How does a helical binder grip a surface made largely of β-strands? This site, on the ATP synthase epsilon chain from Myxococcia, mixes greasy side chains with hydroxyls, a histidine and exposed backbone, so a binder must cover nonpolar surface without stranding polar groups. All structures and binding effects here are computed predictions, not measurements.

Target sequence: MQVTIVTPVGVKFAGEVASVIAPSQSGDVGILPGHQPLMAALRTGPAVVTIPGQEALYLVVDGGYVHVVDGEKVSIVTELCEGWRDIDAAAAKADYEAAFAVLQKASEETESATWKLKKHDVDLADTRIRVAATRP

Starting binder: SKEQRKQMKEVLDAIERFLRRYKKVVEKNKNNPKYDEIIKELEEFLKEVKDIEDNIEDDDAEDKLYELMEKTHEFFLEVRSQ

The predicted pose of the binder on its target:
Amino acid sequence: MQVTIVTPVGVKFAGEVASVIAPSQSGDVGILPGHQPLMAALRTGPAVVTIPGQEALYLVVDGGYVHVVDGEKVSIVTELCEGWRDIDAAAAKADYEAAFAVLQKASEETESATWKLKKHDVDLADTRIRVAATRP
Amino acid sequence: SKEQRKQMKEVLDAIERFLRRYKKVVEKNKNNPKYDEIIKELEEFLKEVKDIEDNIEDDDAEDKLYELMEKTHEFFLEVRSQ
Repeated sequence: MQVTIVTPVGVKFAGEVASVIAPSQSGDVGILPGHQPLMAALRTGPAVVTIPGQEALYLVVDGGYVHVVDGEKVSIVTELCEGWRDIDAAAAKADYEAAFAVLQKASEETESATWKLKKHDVDLADTRIRVAATRP
Repeated sequence: SKEQRKQMKEVLDAIERFLRRYKKVVEKNKNNPKYDEIIKELEEFLKEVKDIEDNIEDDDAEDKLYELMEKTHEFFLEVRSQ
């Protein structure tokens, strides 16, 4: 099964994989070879790519979409794609604490546009912490 | 179904956001010899997004969306080296 992950600045992953778990807005989606056609919008969260003969690769993805085409091709288009090598774990923890404090003190209505921007900052930092922890 | 159309609308919104974000990235590098061609293609994809959204109830809307997703993905792969 071929997977490509594209961001606005380039192709971040391309290769043959055994499986993908994508963080869809309606819940995590597991994709195996022979999966029927699929489309989903992504949330901010970890994608998990399993490469034959290797440990699972955990990647931060930040919104976008996934689709399964041609029965054997998975396309992920997202704002970010970061592995543990790309993440400063201490910085991610500091970002999480700052973003969480901002969200806790938010006076705007939950699910407003402004609240969602603050929630996004929390989710991204949290995801970075989780992916950074997959360092061998 | 209503649930499927909701999912399609979410995907269409995500495609539009990515296309607009990518357009901004391209606009920061106007020295690219393919600048005009890339911008034109992105604007054509945005028009196709709107066309599918406006006709979401059509029987072929889902097929058109899969076709759009494949076309946009191939386009991104072609321009990736920039």

The binder meets the target with helices 1 and 3. Each mutant is compared with the baseline, the best design so far.

## Mutant 1

Problem: Is V11I, in binder helix 1, harmful or helpful?

Solution: Very harmful, the prediction says. Isoleucine touches the same target strand residues as valine, M39, A40 and A41. Binder Y66 gains contact with target H67, but binder A14 loses target Y65. The extra carbon may pry the helix away from a snug fit.

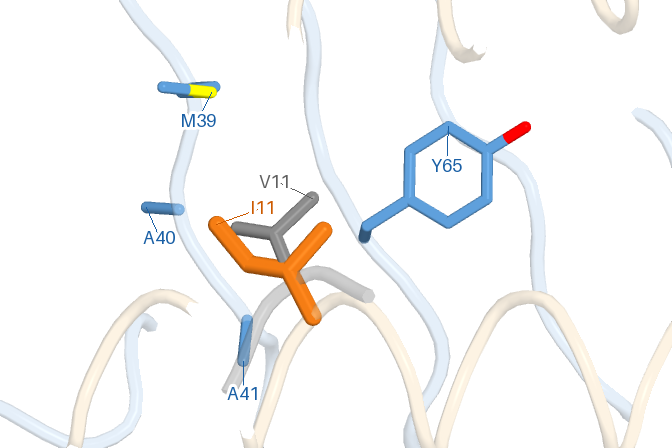
V11I beside target M39, A40, A41 and Y65, with the old side chain gray, the new one orange and target residues blue. Dashes in these pictures mark polar contacts in a single prediction; the text goes by what most predictions agree on, which may be fewer bonds.

## Mutant 2

Problem: Does Y66H, in helix 3, weaken or strengthen association with the target?

Solution: It is predicted to strengthen it. Tyrosine lies against target P37, L38 and M39 and hydrogen-bonds to the backbone of the last two. Histidine keeps only M39 and adds a hydrogen bond to target H67. The smaller polar ring perhaps fits better despite touching less. Y66H joins the baseline.

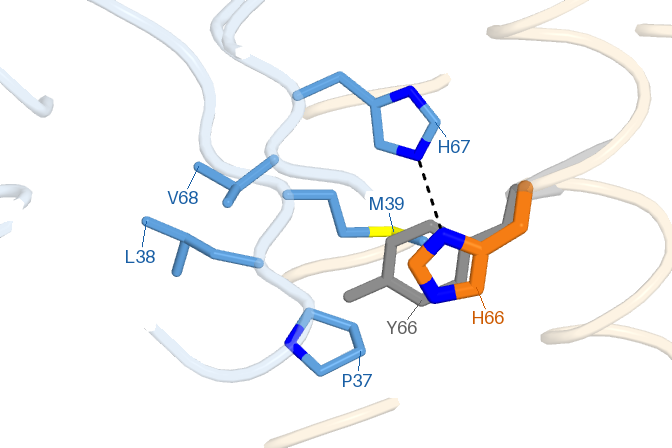
Y66H with target P37, L38, M39 and H67.

## Mutant 3

Problem: If E10A went into helix 1, would the complex be more or less stable?

Solution: About equally stable, as modeled. Both side chains merely graze target Q25 and A41, so the charge seems dispensable. Binder F76 loses target V6 without evident cost.

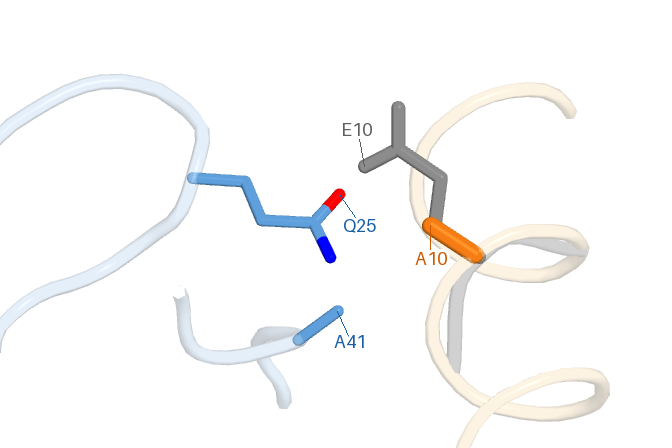
E10A near target Q25 and A41.

## Mutant 4

Problem: Is L65F/H73T/S81I, on the helix 3 side of the binder, harmful or helpful?

Solution: Severely harmful, by prediction. Binder H73 hydrogen-bonds to target T4 and S75 and rests against V6; the shorter threonine bonds to target Y65 and H67 instead. F65 still meets target M39, and position 81 has no lasting contact either way. Binder V11 gains target A41 but loses M39, binder A14 leaves target Y65, and binder H66 loses its hydrogen bond. This mutant cannot apportion the blame.

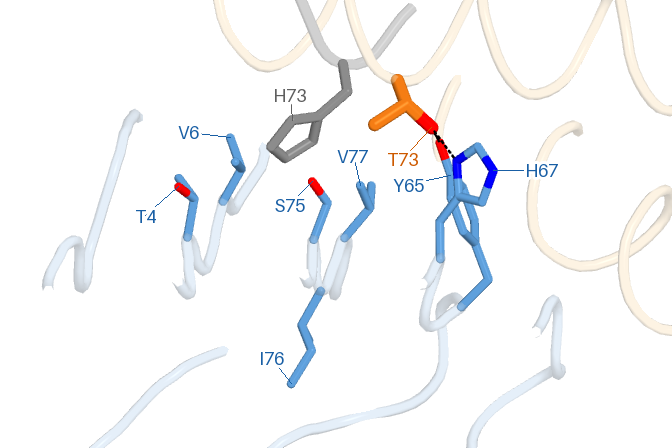
H73T with target T4, V6, Y65, H67 and S75.

## Mutant 5

Problem: Does F18R/V25A/L77F, spanning helices 1 and 3, weaken or strengthen association?

Solution: The model has it weaken. Binder F18 covers target T7, P8, V77 and T78, while arginine keeps only P8 and V77. A25 gives up a faint touch on target P8, and F77 settles against target V11. New contacts form elsewhere, but binder Y22 loses target P8 and binder F76 loses target V6 and V77. Charge on this largely nonpolar patch is a plausible cause, though not an isolated one.

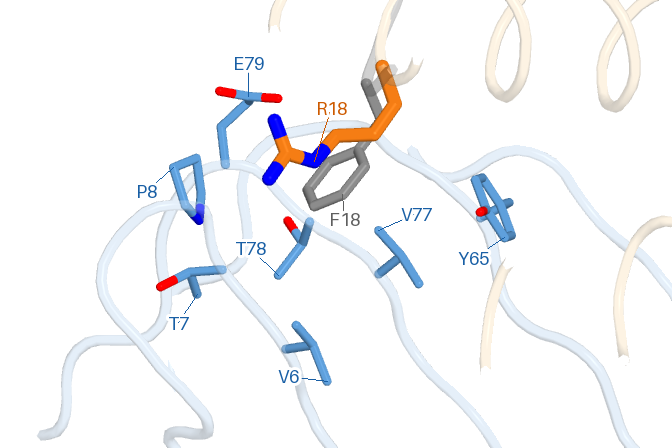
F18R with target T7, P8, V77 and T78.

## Mutant 6

Problem: With E10H in helix 1, would the complex be more or less stable?

Solution: Its computed stability is about the same. Like glutamate and alanine, histidine only brushes target Q25 and A41, suggesting a tolerant position on the rim.

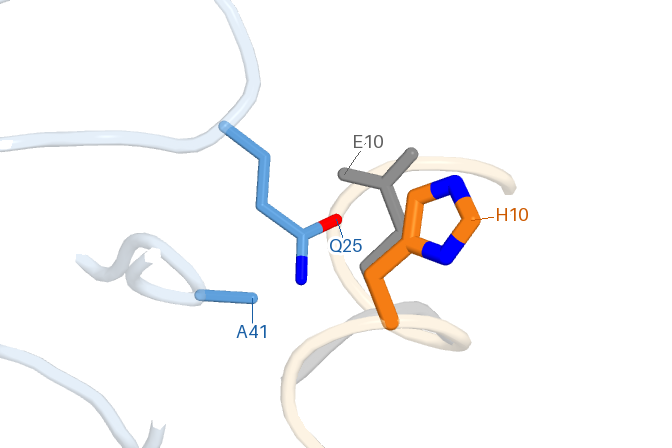
E10H near target Q25 and A41.

## Mutant 7

Problem: Is K40A, in helix 2, harmful or helpful?

Solution: Neither, the prediction suggests. Neither lysine nor alanine keeps contact with the target, so removing this charge costs no interaction there.

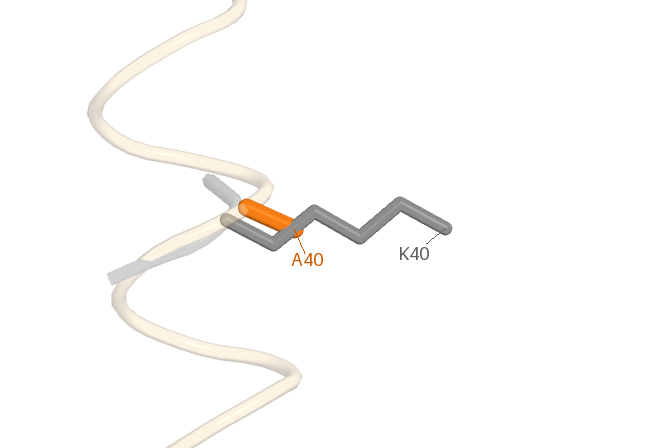
K40A, with no target residue close enough to draw.

## Mutant 8

Problem: Does V25I, in helix 1, weaken or strengthen association?

Solution: It is expected to do neither. Isoleucine turns a glancing touch on P8, in a target loop, into real packing, but that small addition seems to count for little.

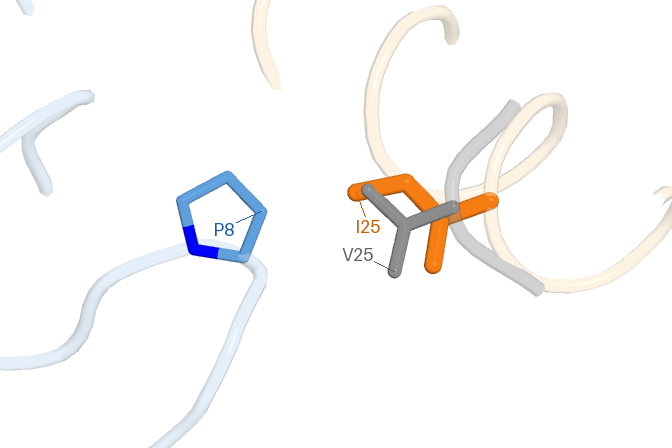
V25I beside target P8.

## Mutant 9

Problem: If helix 1 carried M8F, would the complex be more or less stable?

Solution: About as stable, in the model. Phenylalanine leans on target M39, which methionine scarcely reaches. Binder E74 also gains a salt bridge to target K73, and binder R80 meets target V9. The contacts do not explain why these gains bring no benefit.

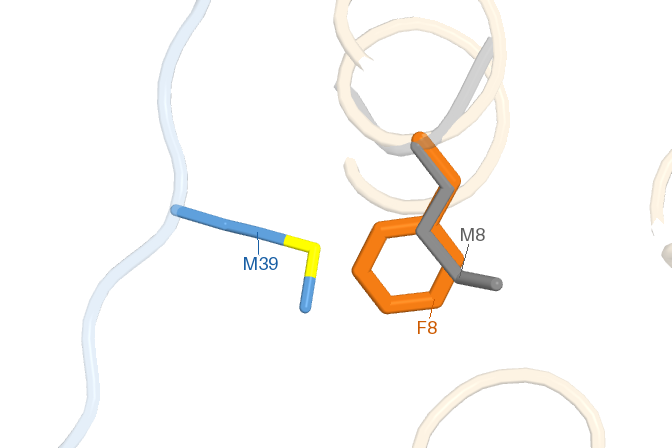
M8F beside target M39.

## Mutant 10

Problem: Is L65F alone, in helix 3, harmful or helpful?

Solution: It is predicted to be very harmful. Both side chains contact target M39, but the bulkier, rigid ring may displace its neighbors. Binder H66 loses its bond to target H67, and binder E70 and F76 lose target V69 and V6, despite new contacts with target Y65 and V9. L65F could thus account for mutant 4, leaving the effects of H73T and S81I unknown.

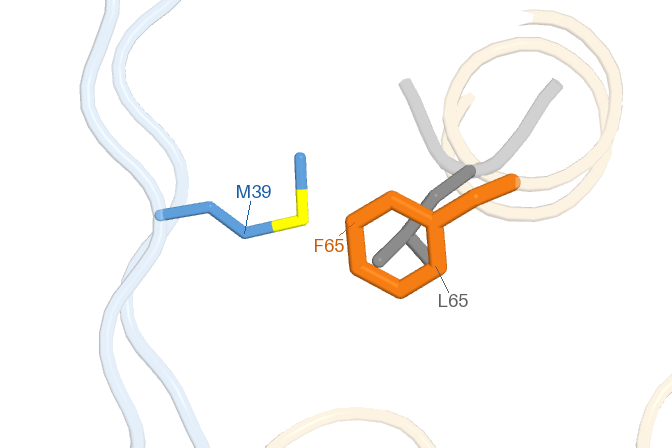
L65F beside target M39.

## Mutant 11

Problem: Does Q7R, in helix 1, weaken or strengthen association?

Solution: Neither, as computed. In this baseline glutamine only skims target M39, and arginine does likewise, so the charge appears to find no partner. Binder R80 gains contact with target V9 and a hydrogen bond to the P8 backbone, to no clear effect.

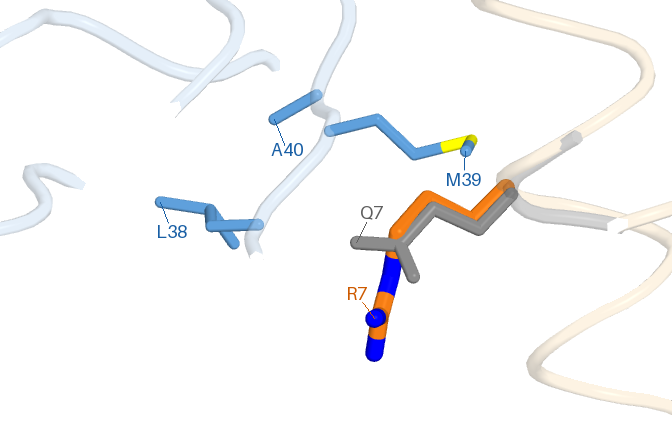
Q7R near target L38, M39 and A40.

## Mutant 12

Problem: With A14M/Y22F in helix 1 and F45Y in helix 2, would the complex be more or less stable?

Solution: More stable, the model predicts. M14 keeps alanine's contacts with target G64 and Y65 and extends to A41. F22 touches target P8 more lightly than tyrosine does, and position 45 stays off the interface. Binder V25 gains target V9, and binder L77 gains target V6 and V11, while binder F76 loses V6. Flexible methionine may fill spare room, but the credit belongs to the set. All three edits join the baseline.

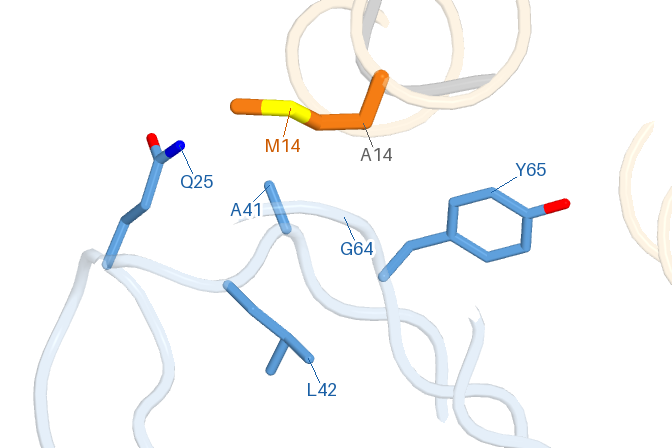
A14M with target A41, G64 and Y65.

## Mutant 13

Problem: Is E10A harmful or helpful on this new baseline?

Solution: Neither, again, by prediction. Position 10 still just grazes target Q25 and A41, and a new contact between binder E70 and target H67 makes no evident difference.

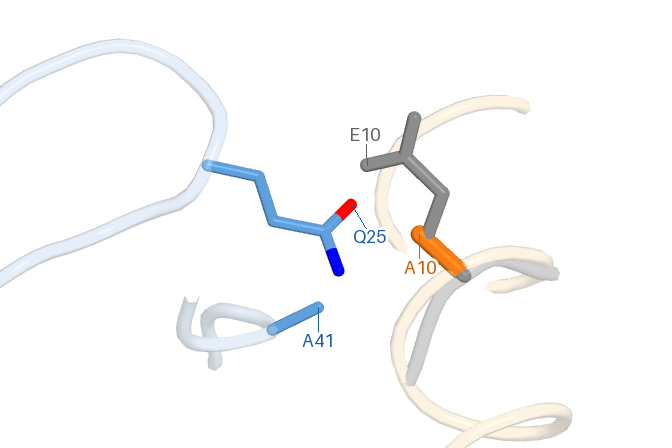
E10A near target Q25 and A41.

## Mutant 14

Problem: Does E70N, in helix 3, weaken or strengthen association?

Solution: Modeled association hardly changes. Glutamate rests against target V69, whereas the shorter, neutral asparagine only brushes V69 and H67. That packing seems to contribute little.

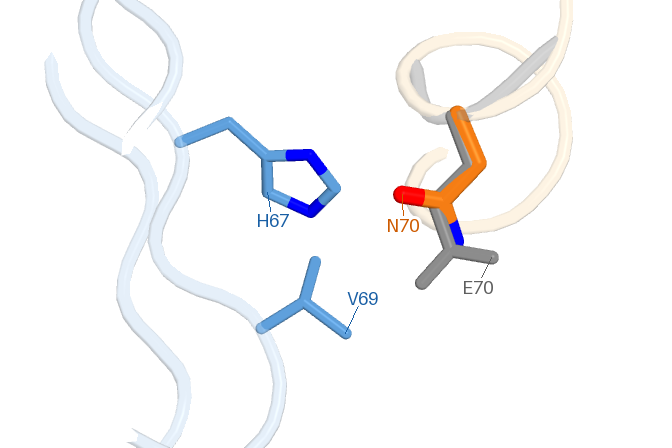
E70N near target H67 and V69.

## Mutant 15

Problem: If E70T went in instead, would the complex be more or less stable?

Solution: About equally stable, the prediction says. Small, branched threonine also makes only slight contact with target H67 and V69, again suggesting that the charge is unnecessary.

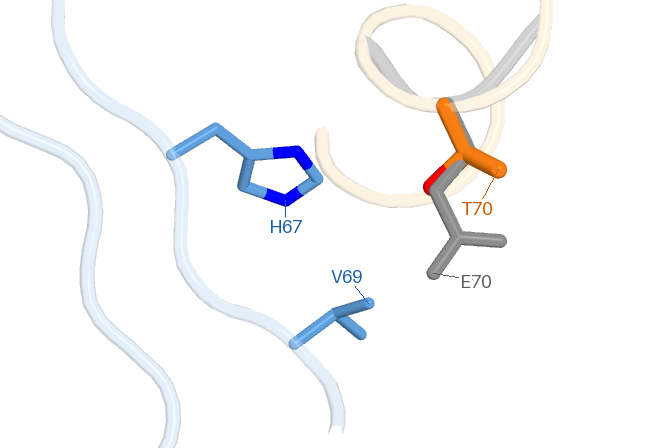
E70T near target H67 and V69.

## Mutant 16

Problem: Is Q7M, in helix 1, harmful or helpful?

Solution: Neither, as modeled. In the present baseline glutamine hydrogen-bonds to the backbone of target M39. Methionine replaces that bond with nonpolar contact to the same residue. The trade may be even, or the position may matter little, as Q7R also suggests.

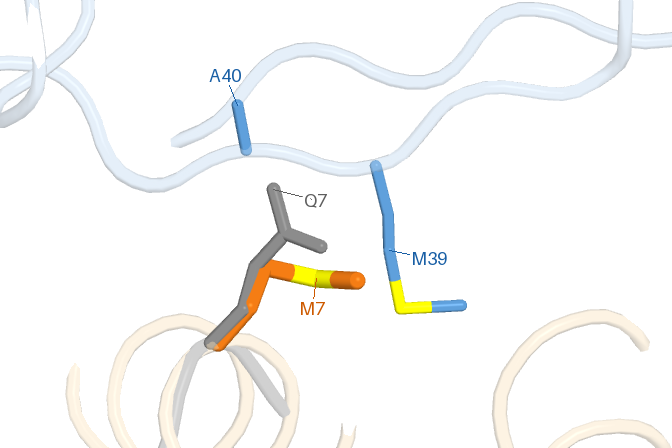
Q7M beside target M39 and A40.

## Mutant 17

Problem: Does E70Y, in helix 3, weaken or strengthen association?

Solution: It is predicted to do neither. Tyrosine gives up target V69 and scarcely meets H67, so the large ring apparently finds no pocket to fill.

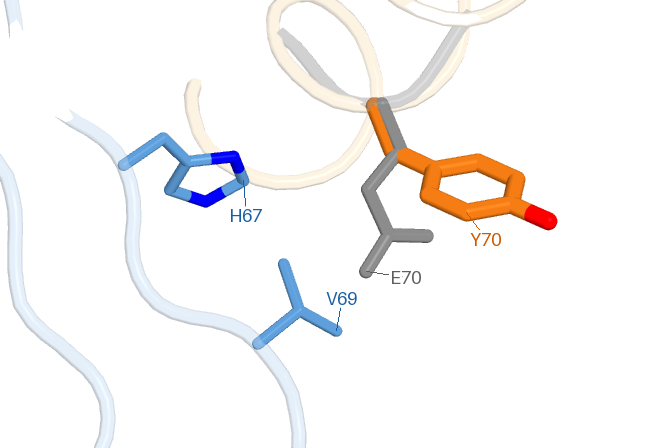
E70Y near target H67 and V69.

## Mutant 18

Problem: With E10A in helix 1 and E74D/F76E in helix 3, would the complex be more or less stable?

Solution: Less stable, as computed. Binder F76 sits against target V77, while glutamate merely skims V6 and V77. Binder F18 loses target T78, and binder L77 loses target V6 and V11, although binder R21 and R80 gain contacts with target P8 and T7, respectively. E10A alone is neutral and position 74 makes no lasting contact, so a carboxylate beside valines is the likeliest cause, though F76E is untested alone.

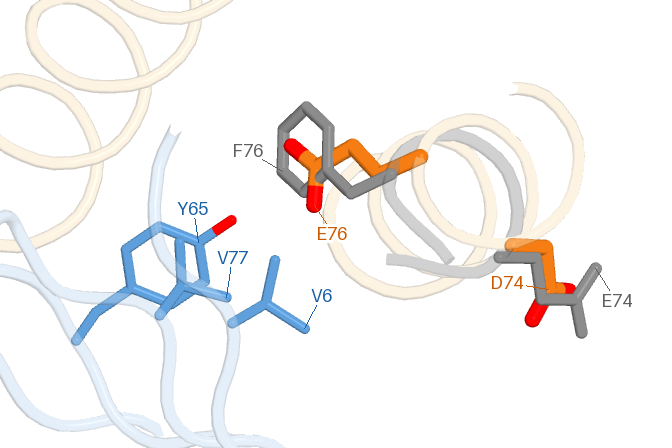
F76E and E74D with target V6, Y65 and V77.

## What the target wants

The best design is mutant 12, which carries A14M/Y22F/F45Y/Y66H and is predicted to bind better than the start, with a confidently modeled interface.

Final binder: SKEQRKQMKEVLDMIERFLRRFKKVVEKNKNNPKYDEIIKELEEYLKEVKDIEDNIEDDDAEDKLHELMEKTHEFFLEVRSQ

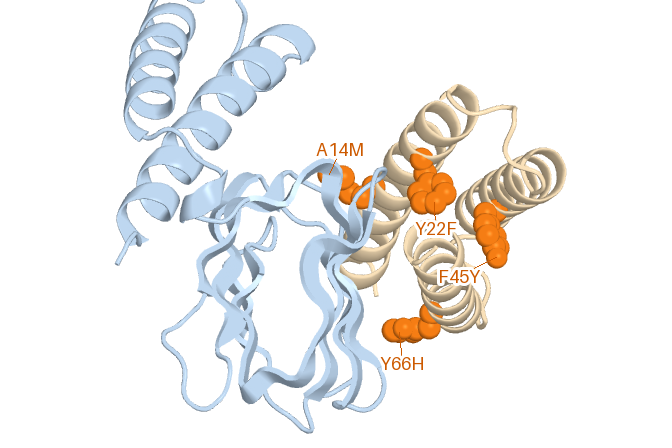
The final complex, with the target pale blue, the binder pale orange and side chains that differ from the start as orange spheres.

The predictions favor closely fitted nonpolar side chains around target M39: valine at binder position 11 and leucine at 65. Beside target A41, G64 and Y65, they accept methionine at binder 14, which arrives as part of a beneficial set. Binder I15 and M69 also cover target Y65, but are never varied.

Over the target patch of V6, P8 and V77, they favor keeping binder F18, F76 and L77 hydrophobic, though this evidence comes from combined edits. Among polar contacts, histidine is preferred to tyrosine at binder 66, where it bonds to target H67. The final model also retains binder H73 bonded to target T4 and S75, and binder R21 paired with target E79, neither tested alone.

Binder positions 7, 10 and 70 tolerate varied chemistry without predicted gain, and the single edits at 8, 25 and 40 change little. The predictions argue most clearly against extra bulk at binder 11 or 65, and more tentatively against charge at 18 or 76.